# Mutating a minibinder against a YARHG domain-containing protein

The binder covers a patch of strands and loops on a YARHG domain-containing protein from Stappiaceae, including an aromatic stretch near the C-terminus. It is a helical minibinder of 89 residues.

Target sequence: MAVAGAALALSAVQPAMAQSGRPDTRSMTCAQVQALISQRGGVVLSTGQHTFDRYVANRNFCQHGEILKRDYVPTRDNNRCYVQRCANNQPFYFD

Starting binder: SKKEEKAKRELRKYYFLIKGLAGPEEGKKLIKKLSDETVKNVIRVIERYLKYLKEFSEPKDKEEKFEKEKAYSKLYAIYLKLKERLENQ

This is the structural model for those sequences.
Amino acid sequence: MAVAGAALALSAVQPAMAQSGRPDTRSMTCAQVQALISQRGGVVLSTGQHTFDRYVANRNFCQHGEILKRDYVPTRDNNRCYVQRCANNQPFYFD
Amino acid sequence: SKKEEKAKRELRKYYFLIKGLAGPEEGKKLIKKLSDETVKNVIRVIERYLKYLKEFSEPKDKEEKFEKEKAYSKLYAIYLKLKERLENQ
């Protein structure tokens, strides 16, 4: 909603995100984010107003052929909270 | 598809710039250094690719759909940063 007033009226591109029930790392502490990932094994988290990704507890939650990659997400108490995700081919975005 | 490859090839011209713009700290510094012409060109190629993803990309399954949405949202965030830069001049 907050982006409705941006430059969207000047272009044909709009957000295409579906998101109901997705936790936002920015409203959580780093410990809470890490605990949630550990509890669920793999979880999709919002990391910004328009960004999200899937984070995993370990490589058992990645598909065959993917490797575990380190990543960092912003949280209430830590701008670089350590998390892990799976690296894969990106059919719609170059890595 | 040929349409996707063309849109990707145009976007690829700015590969390292787009990766830098995605970074929260580096992106802020980088966006201030760009010429207006570069900003406008990157906006144009991102707009074309985002329209392609929305109108012509048909994901095969739920995983492809998620990857498409993720890519769209990441590029959309960069697009907004660039548009905001032009509007603040």
């Amino acid at each position: 909603m907050a982006v409705a007033g941006a430059a969207l009226a000047l272009s044909a591109v709009q957000p295409a995100m579906a998101q109901s029930g997705r936790p936002d790392t920015r409203s959580m502490t780093c410990a809470q984010v890490q605990a949630l990932i550990s509890q669920r094994g793999g979880v999709v988290l919002s990391t910004g107003q328009h960004t999200f990704d899937r984070y995993v507890a370990n490589r058992n939650f990645c598909q065959h052929g993917e490797i575990l990659k380190r990543d960092y997400v912003p949280t209430r108490d830590n701008n670089r909270c350590y998390v892990q995700r799976c690296a894969n081919n990106q059919p719609f975005y170059f890595d | 598809s040929k349409k996707e490859e063309k849109a990707k090839r145009e976007l690829r011209k700015y590969y390292f710039l787009i990766k830098g713009l995605a970074g929260p700290e580096e992106g802020k510094k980088l966006i201030k250094k760009l010429s207006d012409e570069t900003v406008k060109n990157v906006i144009r190629v991102i707009e074309r690719y985002l329209k392609y993803l929305k109108e012509f990309s048909e994901p095969k399954d739920k995983e492809e759909k998620f990857e498409k949405e993720k890519a769209y949202s990441k590029l959309y965030a960069i697009y907004l940063k660039l548009k905001e830069r032009l509007e603040n001049q």

Every structure and binding effect described here is computed, not measured. Each variant is made from the baseline, the best design so far, and compared with it. Mutations always refer to the binder.

## E63->Y and K74->R

Q: How does this pair look for binding?

A: Promising: predicted binding improves, and both mutations enter the baseline. On helix 4, E63 hydrogen-bonds to target Q63, whereas Y63 rests against target Q63 and E66 and hydrogen-bonds to the latter. R74 keeps the salt bridge to target D53, adding contact with T51 and a hydrogen bond to the F52 backbone. The pose shifts, and either mutation could be responsible.

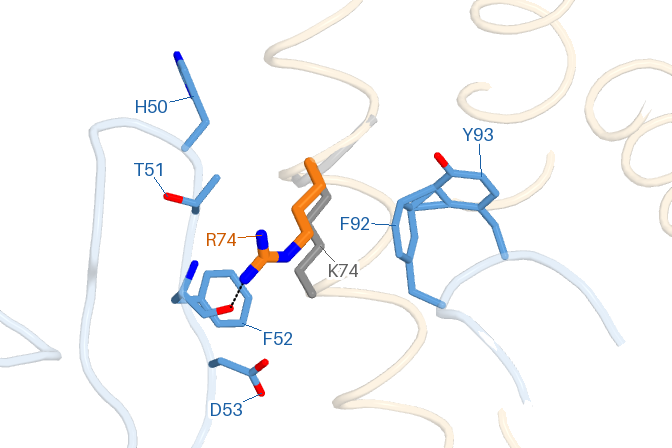
K74->R near target T51, F52 and D53, with the old side chain gray, the new one orange and target residues blue. Only one of the repeated predictions is pictured each time, with dashes for its possible hydrogen bonds; a bond that most other predictions lack is treated as absent in the text.

## K8->E, L11->D and Y63->W

Q: Does this variant hold the target more tightly?

A: Seemingly not; its predicted grip loosens sharply, and no reliable pose emerges. K8 and L11, on helix 1, graze target Y93 and F94, rings that may make poor neighbors for acids. Tryptophan also lacks the hydroxyl of binder Y63.

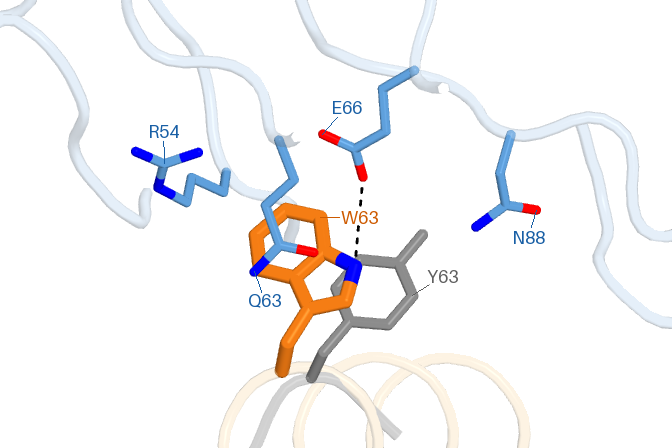
Y63->W near target Q63, E66 and N88.

## R12->I, R74->P and L80->T

Q: Are these mutations deleterious to binding?

A: Yes, severely in the prediction, which cannot place the binder confidently. R12 has no steady contact, but R74 engages target T51, F52 and D53, and L80 meets target H50. Proline may also distort helix 4.

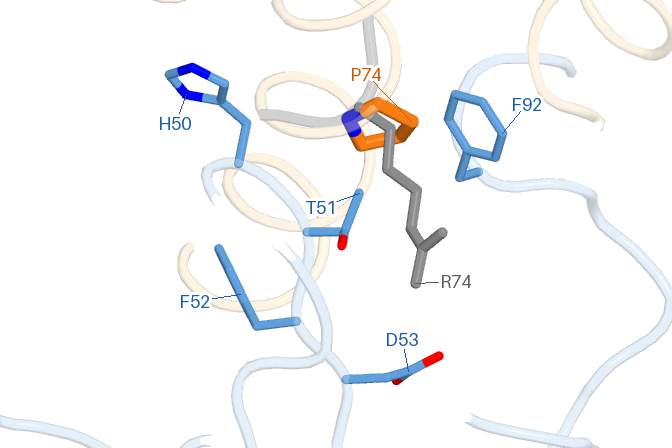
R74->P laid onto the baseline pose near target T51, F52 and D53.

## K8->R and E69->Q

Q: Should this be considered a gain-of-binding variant?

A: No, predicted binding is about the same, so the baseline stays. Position 8 grazes target F94 instead of Y93, and position 69 still skims target F52. The shifted pose adds contacts with target V13 and Q14 but loses one with T51.

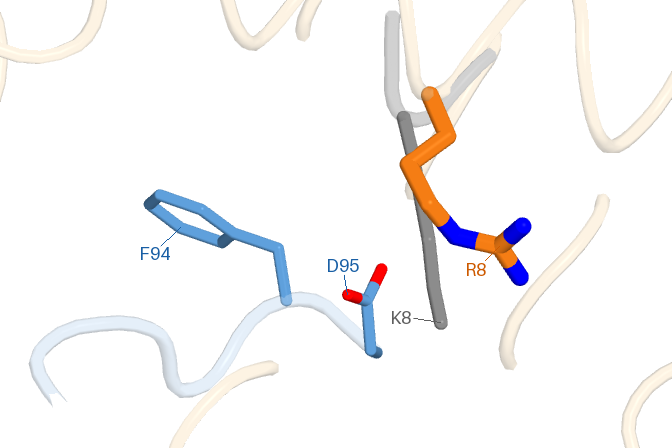
K8->R near target F94 and D95, with the old binder laid onto the new pose.

## E67->Q, S73->G and Y76->L

Q: Are these mutations harmful or helpful to the complex?

A: Very helpful, the model predicts, and all three are kept. On helix 4, E67 only brushes target F92, while neutral Q67 lies against target Y93, as binder K68 now does. G73 gives up serine's contact with target F52, and L76 retains target H50. The shifted pose may suit the aromatic stretch better, even though binder R74 loses its hydrogen bond and salt bridge. No single mutation can be credited.

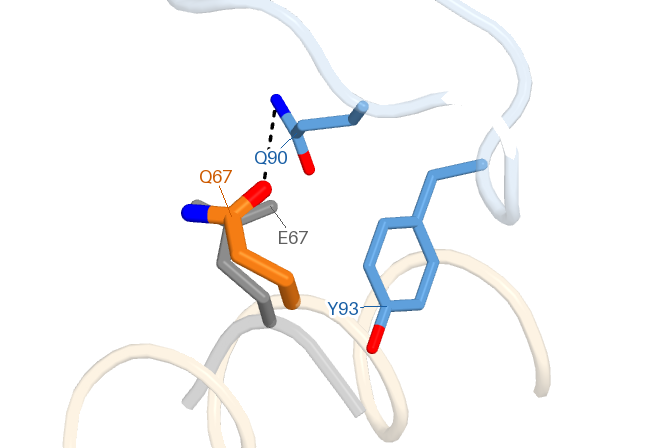
E67->Q near target Q90 and Y93.

## F66->G

Q: How does F66->G look for binding?

A: Very poor; predicted binding collapses, leaving no dependable pose. Binder F66 spans target strand residues V44, F52, D53 and R54. Glycine removes this likely anchor and may loosen helix 4.

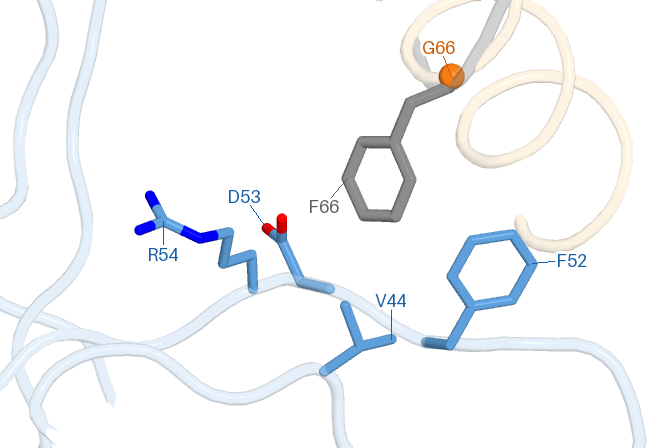
F66->G laid onto the baseline pose near target V44, F52, D53 and R54.

## Y63->S, F66->L and K68->L

Q: Does this variant grip the target more tightly?

A: Seemingly not; its modelled hold is far weaker and its pose uncertain. Serine is probably too short for Y63's hydrogen bonds to target E66 and N88. The leucines replace F66 on the target's strands and K68 against target Y93, so any of the three could be to blame.

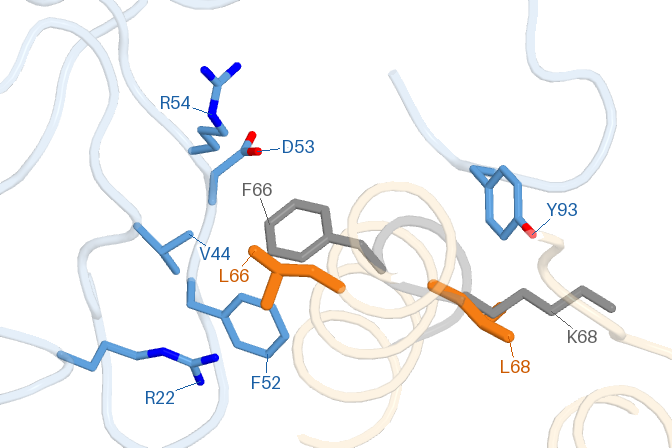
F66->L and K68->L laid onto the baseline pose near target V44, F52, R54 and Y93.

## L11->F

Q: Is L11->F deleterious to binding?

A: No; it is predicted to be advantageous and joins the baseline. Both side chains touch target F94, but with phenylalanine, binder A22, R74 and I78 meet that ring too. The larger residue seems to complete a pocket between helices 1 and 4.

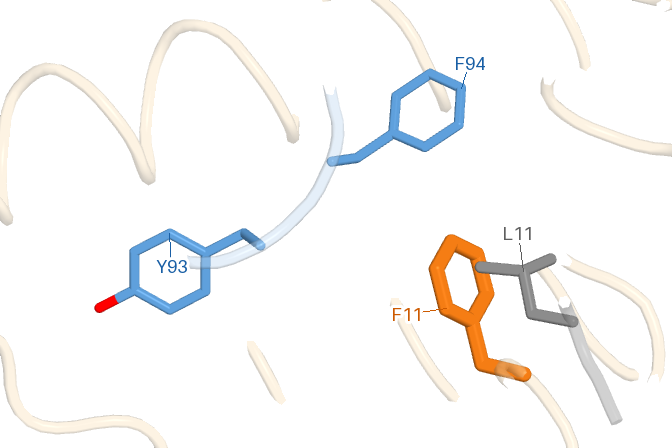
L11->F near target Y93 and F94.

## A71->G

Q: Does A71->G count as a gain of binding?

A: No, the computed effect is neutral, and A71 stays. Alanine sits against target F94, while glycine only grazes Y93 and F94. A new contact between binder S57 and target F92 may compensate.

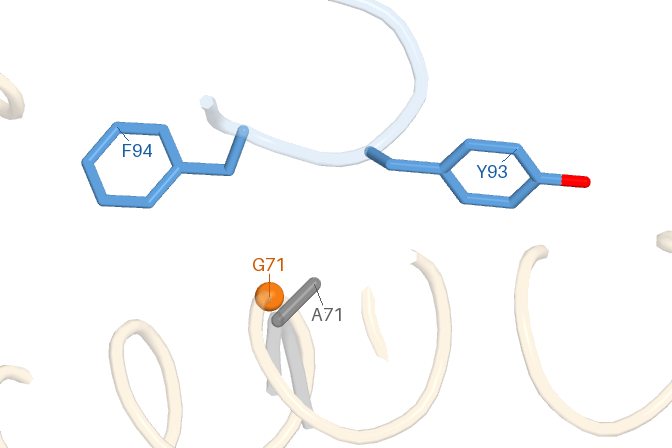
A71->G near target Y93 and F94.

## G23->K, E58->G and K68->I

Q: Do these mutations harm or help the complex?

A: They are predicted to harm it greatly, with no trustworthy pose. Loop residues G23 and E58 have no steady target contact, whereas K68 leans on target Y93. That makes K68->I a suspect, though the loop mutations could disturb the fold.

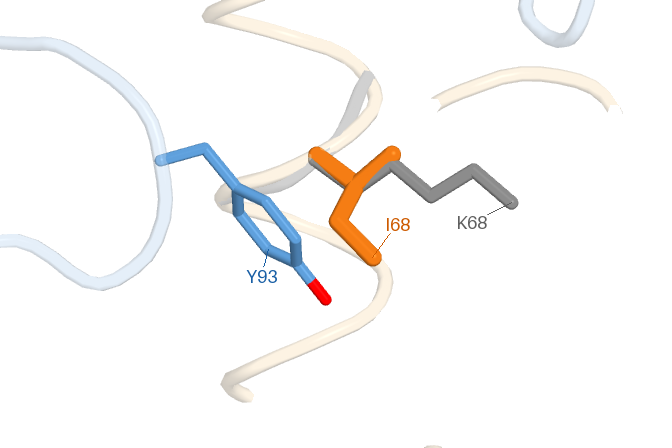
K68->I laid onto the baseline pose near target Y93.

## R12->I, T38->E and K62->P

Q: How does this trio look for binding?

A: Unremarkable, with predicted binding little changed, and none is kept. Positions 38 and 62 make no steady contact before or after, and I12 gains only a glancing touch on target P91.

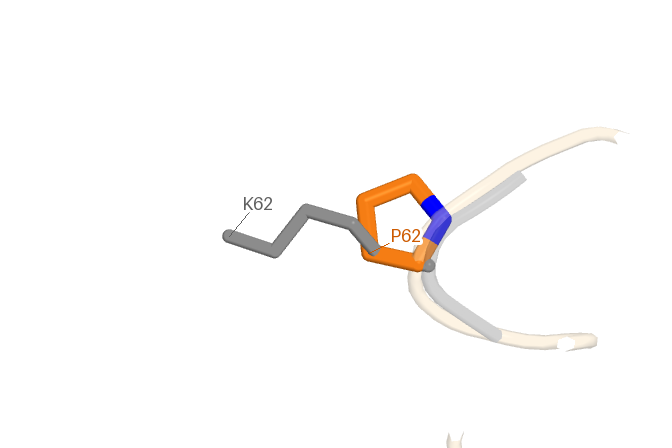
K62->P, with no target residue close enough to draw.

## R12->I and K68->I

Q: Does this pair tighten the hold on the target?

A: Seemingly not; the predicted grip is far looser, with no convincing pose. Because the preceding variant tolerates R12->I, K68->I is the likely cause. Branched isoleucine may be unable to lie along target Y93 as flexible lysine does.

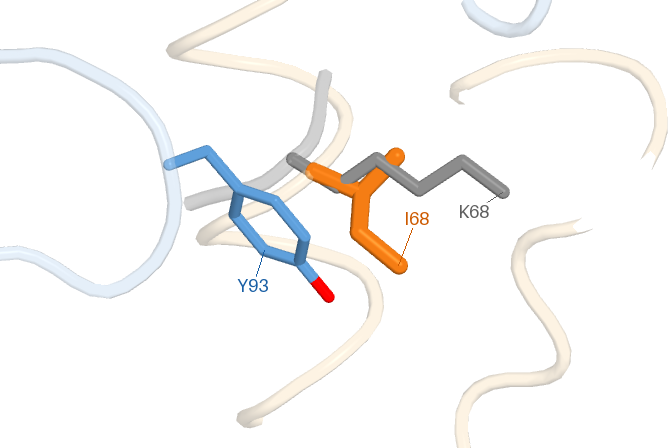
K68->I overlaid on the baseline pose beside target Y93.

## E69->F

Q: Is E69->F deleterious to binding?

A: Yes, strongly, according to the model, which finds no reliable pose. E69, on helix 4, scarcely reaches target F52, so lost contacts do not explain this. A bulky ring might crowd the interface.

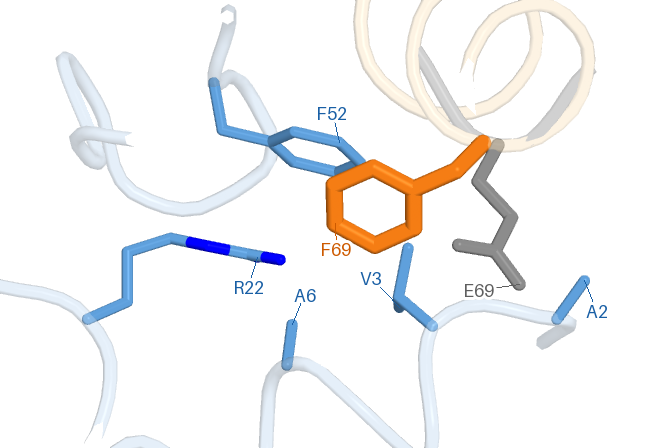
E69->F laid onto the baseline pose near target A2, V3, A6, R22 and F52.

## G73->Q

Q: Should G73->Q be considered a gain-of-binding variant?

A: No, it loses much of its predicted binding. Glycine skims target H50 and T51, while glutamine presses on target F52, and neighboring binder residues gain contacts too. These gains do not explain the loss; perhaps helix 4 sits better with a small residue here.

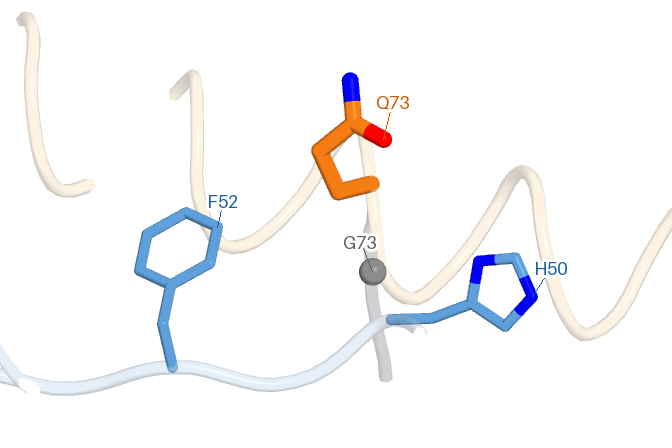
G73->Q near target H50 and F52.

## I18->L and A77->D

Q: Is this pair harmful or helpful to the complex?

A: Neither; the prediction is roughly neutral, and the baseline stands. L18 preserves isoleucine's hydrophobic contact with target F94, and D77 meets target T51 more fully than alanine. Added contacts with target Y93 and D95 bring no evident benefit.

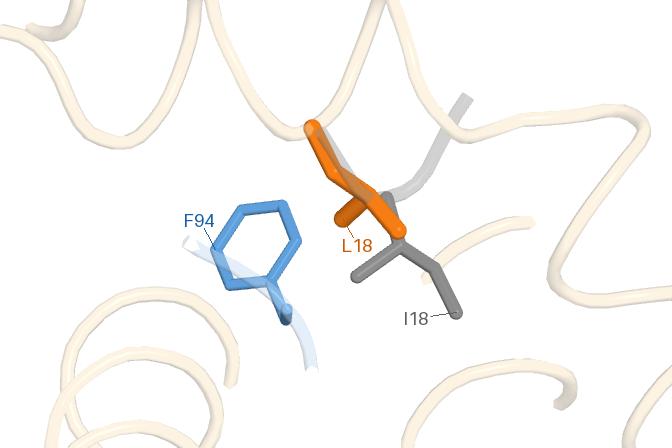
I18->L beside target F94.

## I18->E and E69->M

Q: How do these mutations look for binding?

A: Poor; predicted binding deteriorates greatly. E18 still touches target F94, and M69 makes fuller contact with target F52. However, the pose shifts, parting binder A22 from target F94 and binder Q67 and K68 from target Y93. Charge in the pocket or a hydrophobic residue at 69 could be responsible.

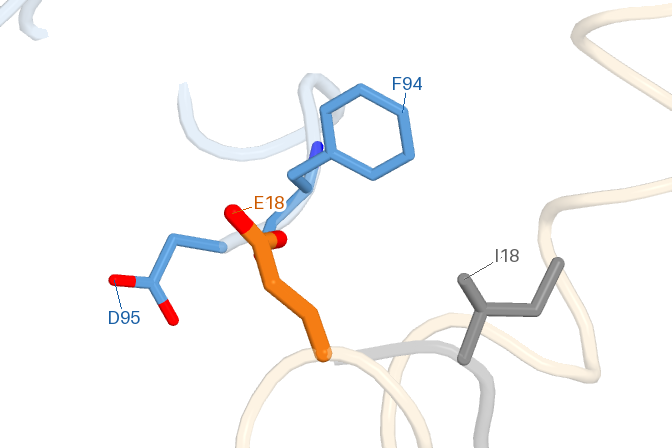
I18->E near target F94 and D95, with the old binder laid onto the new pose.

## The resulting design

The best design carries L11->F, E63->Y, E67->Q, S73->G, K74->R and Y76->L. Its interface is confidently modelled, and its predicted binding is far better than at the start.

Final binder: SKKEEKAKREFRKYYFLIKGLAGPEEGKKLIKKLSDETVKNVIRVIERYLKYLKEFSEPKDKYEKFQKEKAYGRLLAIYLKLKERLENQ

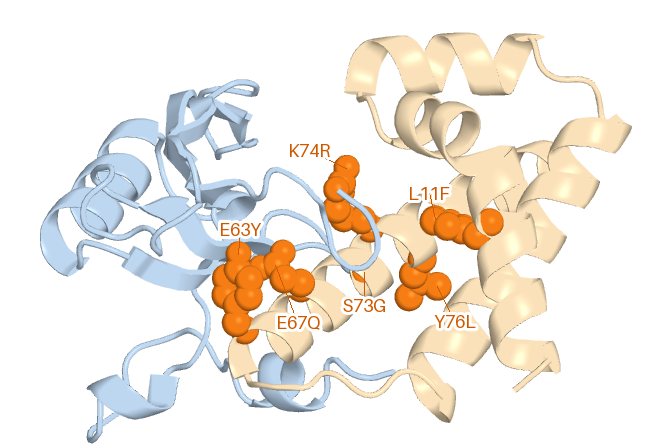
The whole complex, with the target pale blue, the binder pale orange and mutated side chains as orange spheres.

## What this target wants from a binder

The predictions favor enclosing target F94 in a largely hydrophobic pocket, here made by binder F11, Y15, I18, A22, A71, R74, L75 and I78. Phenylalanine outperforms leucine at 11, and either isoleucine or leucine appears to serve at 18. Target Y93 seems to suit the long, flexible side chains of binder Q67 and K68.

They also favor an aromatic ring at binder position 66, across the target's strands. Less certainly, they favor a hydrogen-bonding tyrosine at 63 and a small residue at 73. Binder K70 and R74 supply positive charge for the target's D53 and D95, though no variant isolates their value.

The predictions argue against glycine at 66, isoleucine at 68, phenylalanine at 69 and glutamine at 73. Acids at 11 or 18 and proline at 74 also look risky, although each appears only alongside other mutations. Extra contacts alone do not ensure better predicted binding.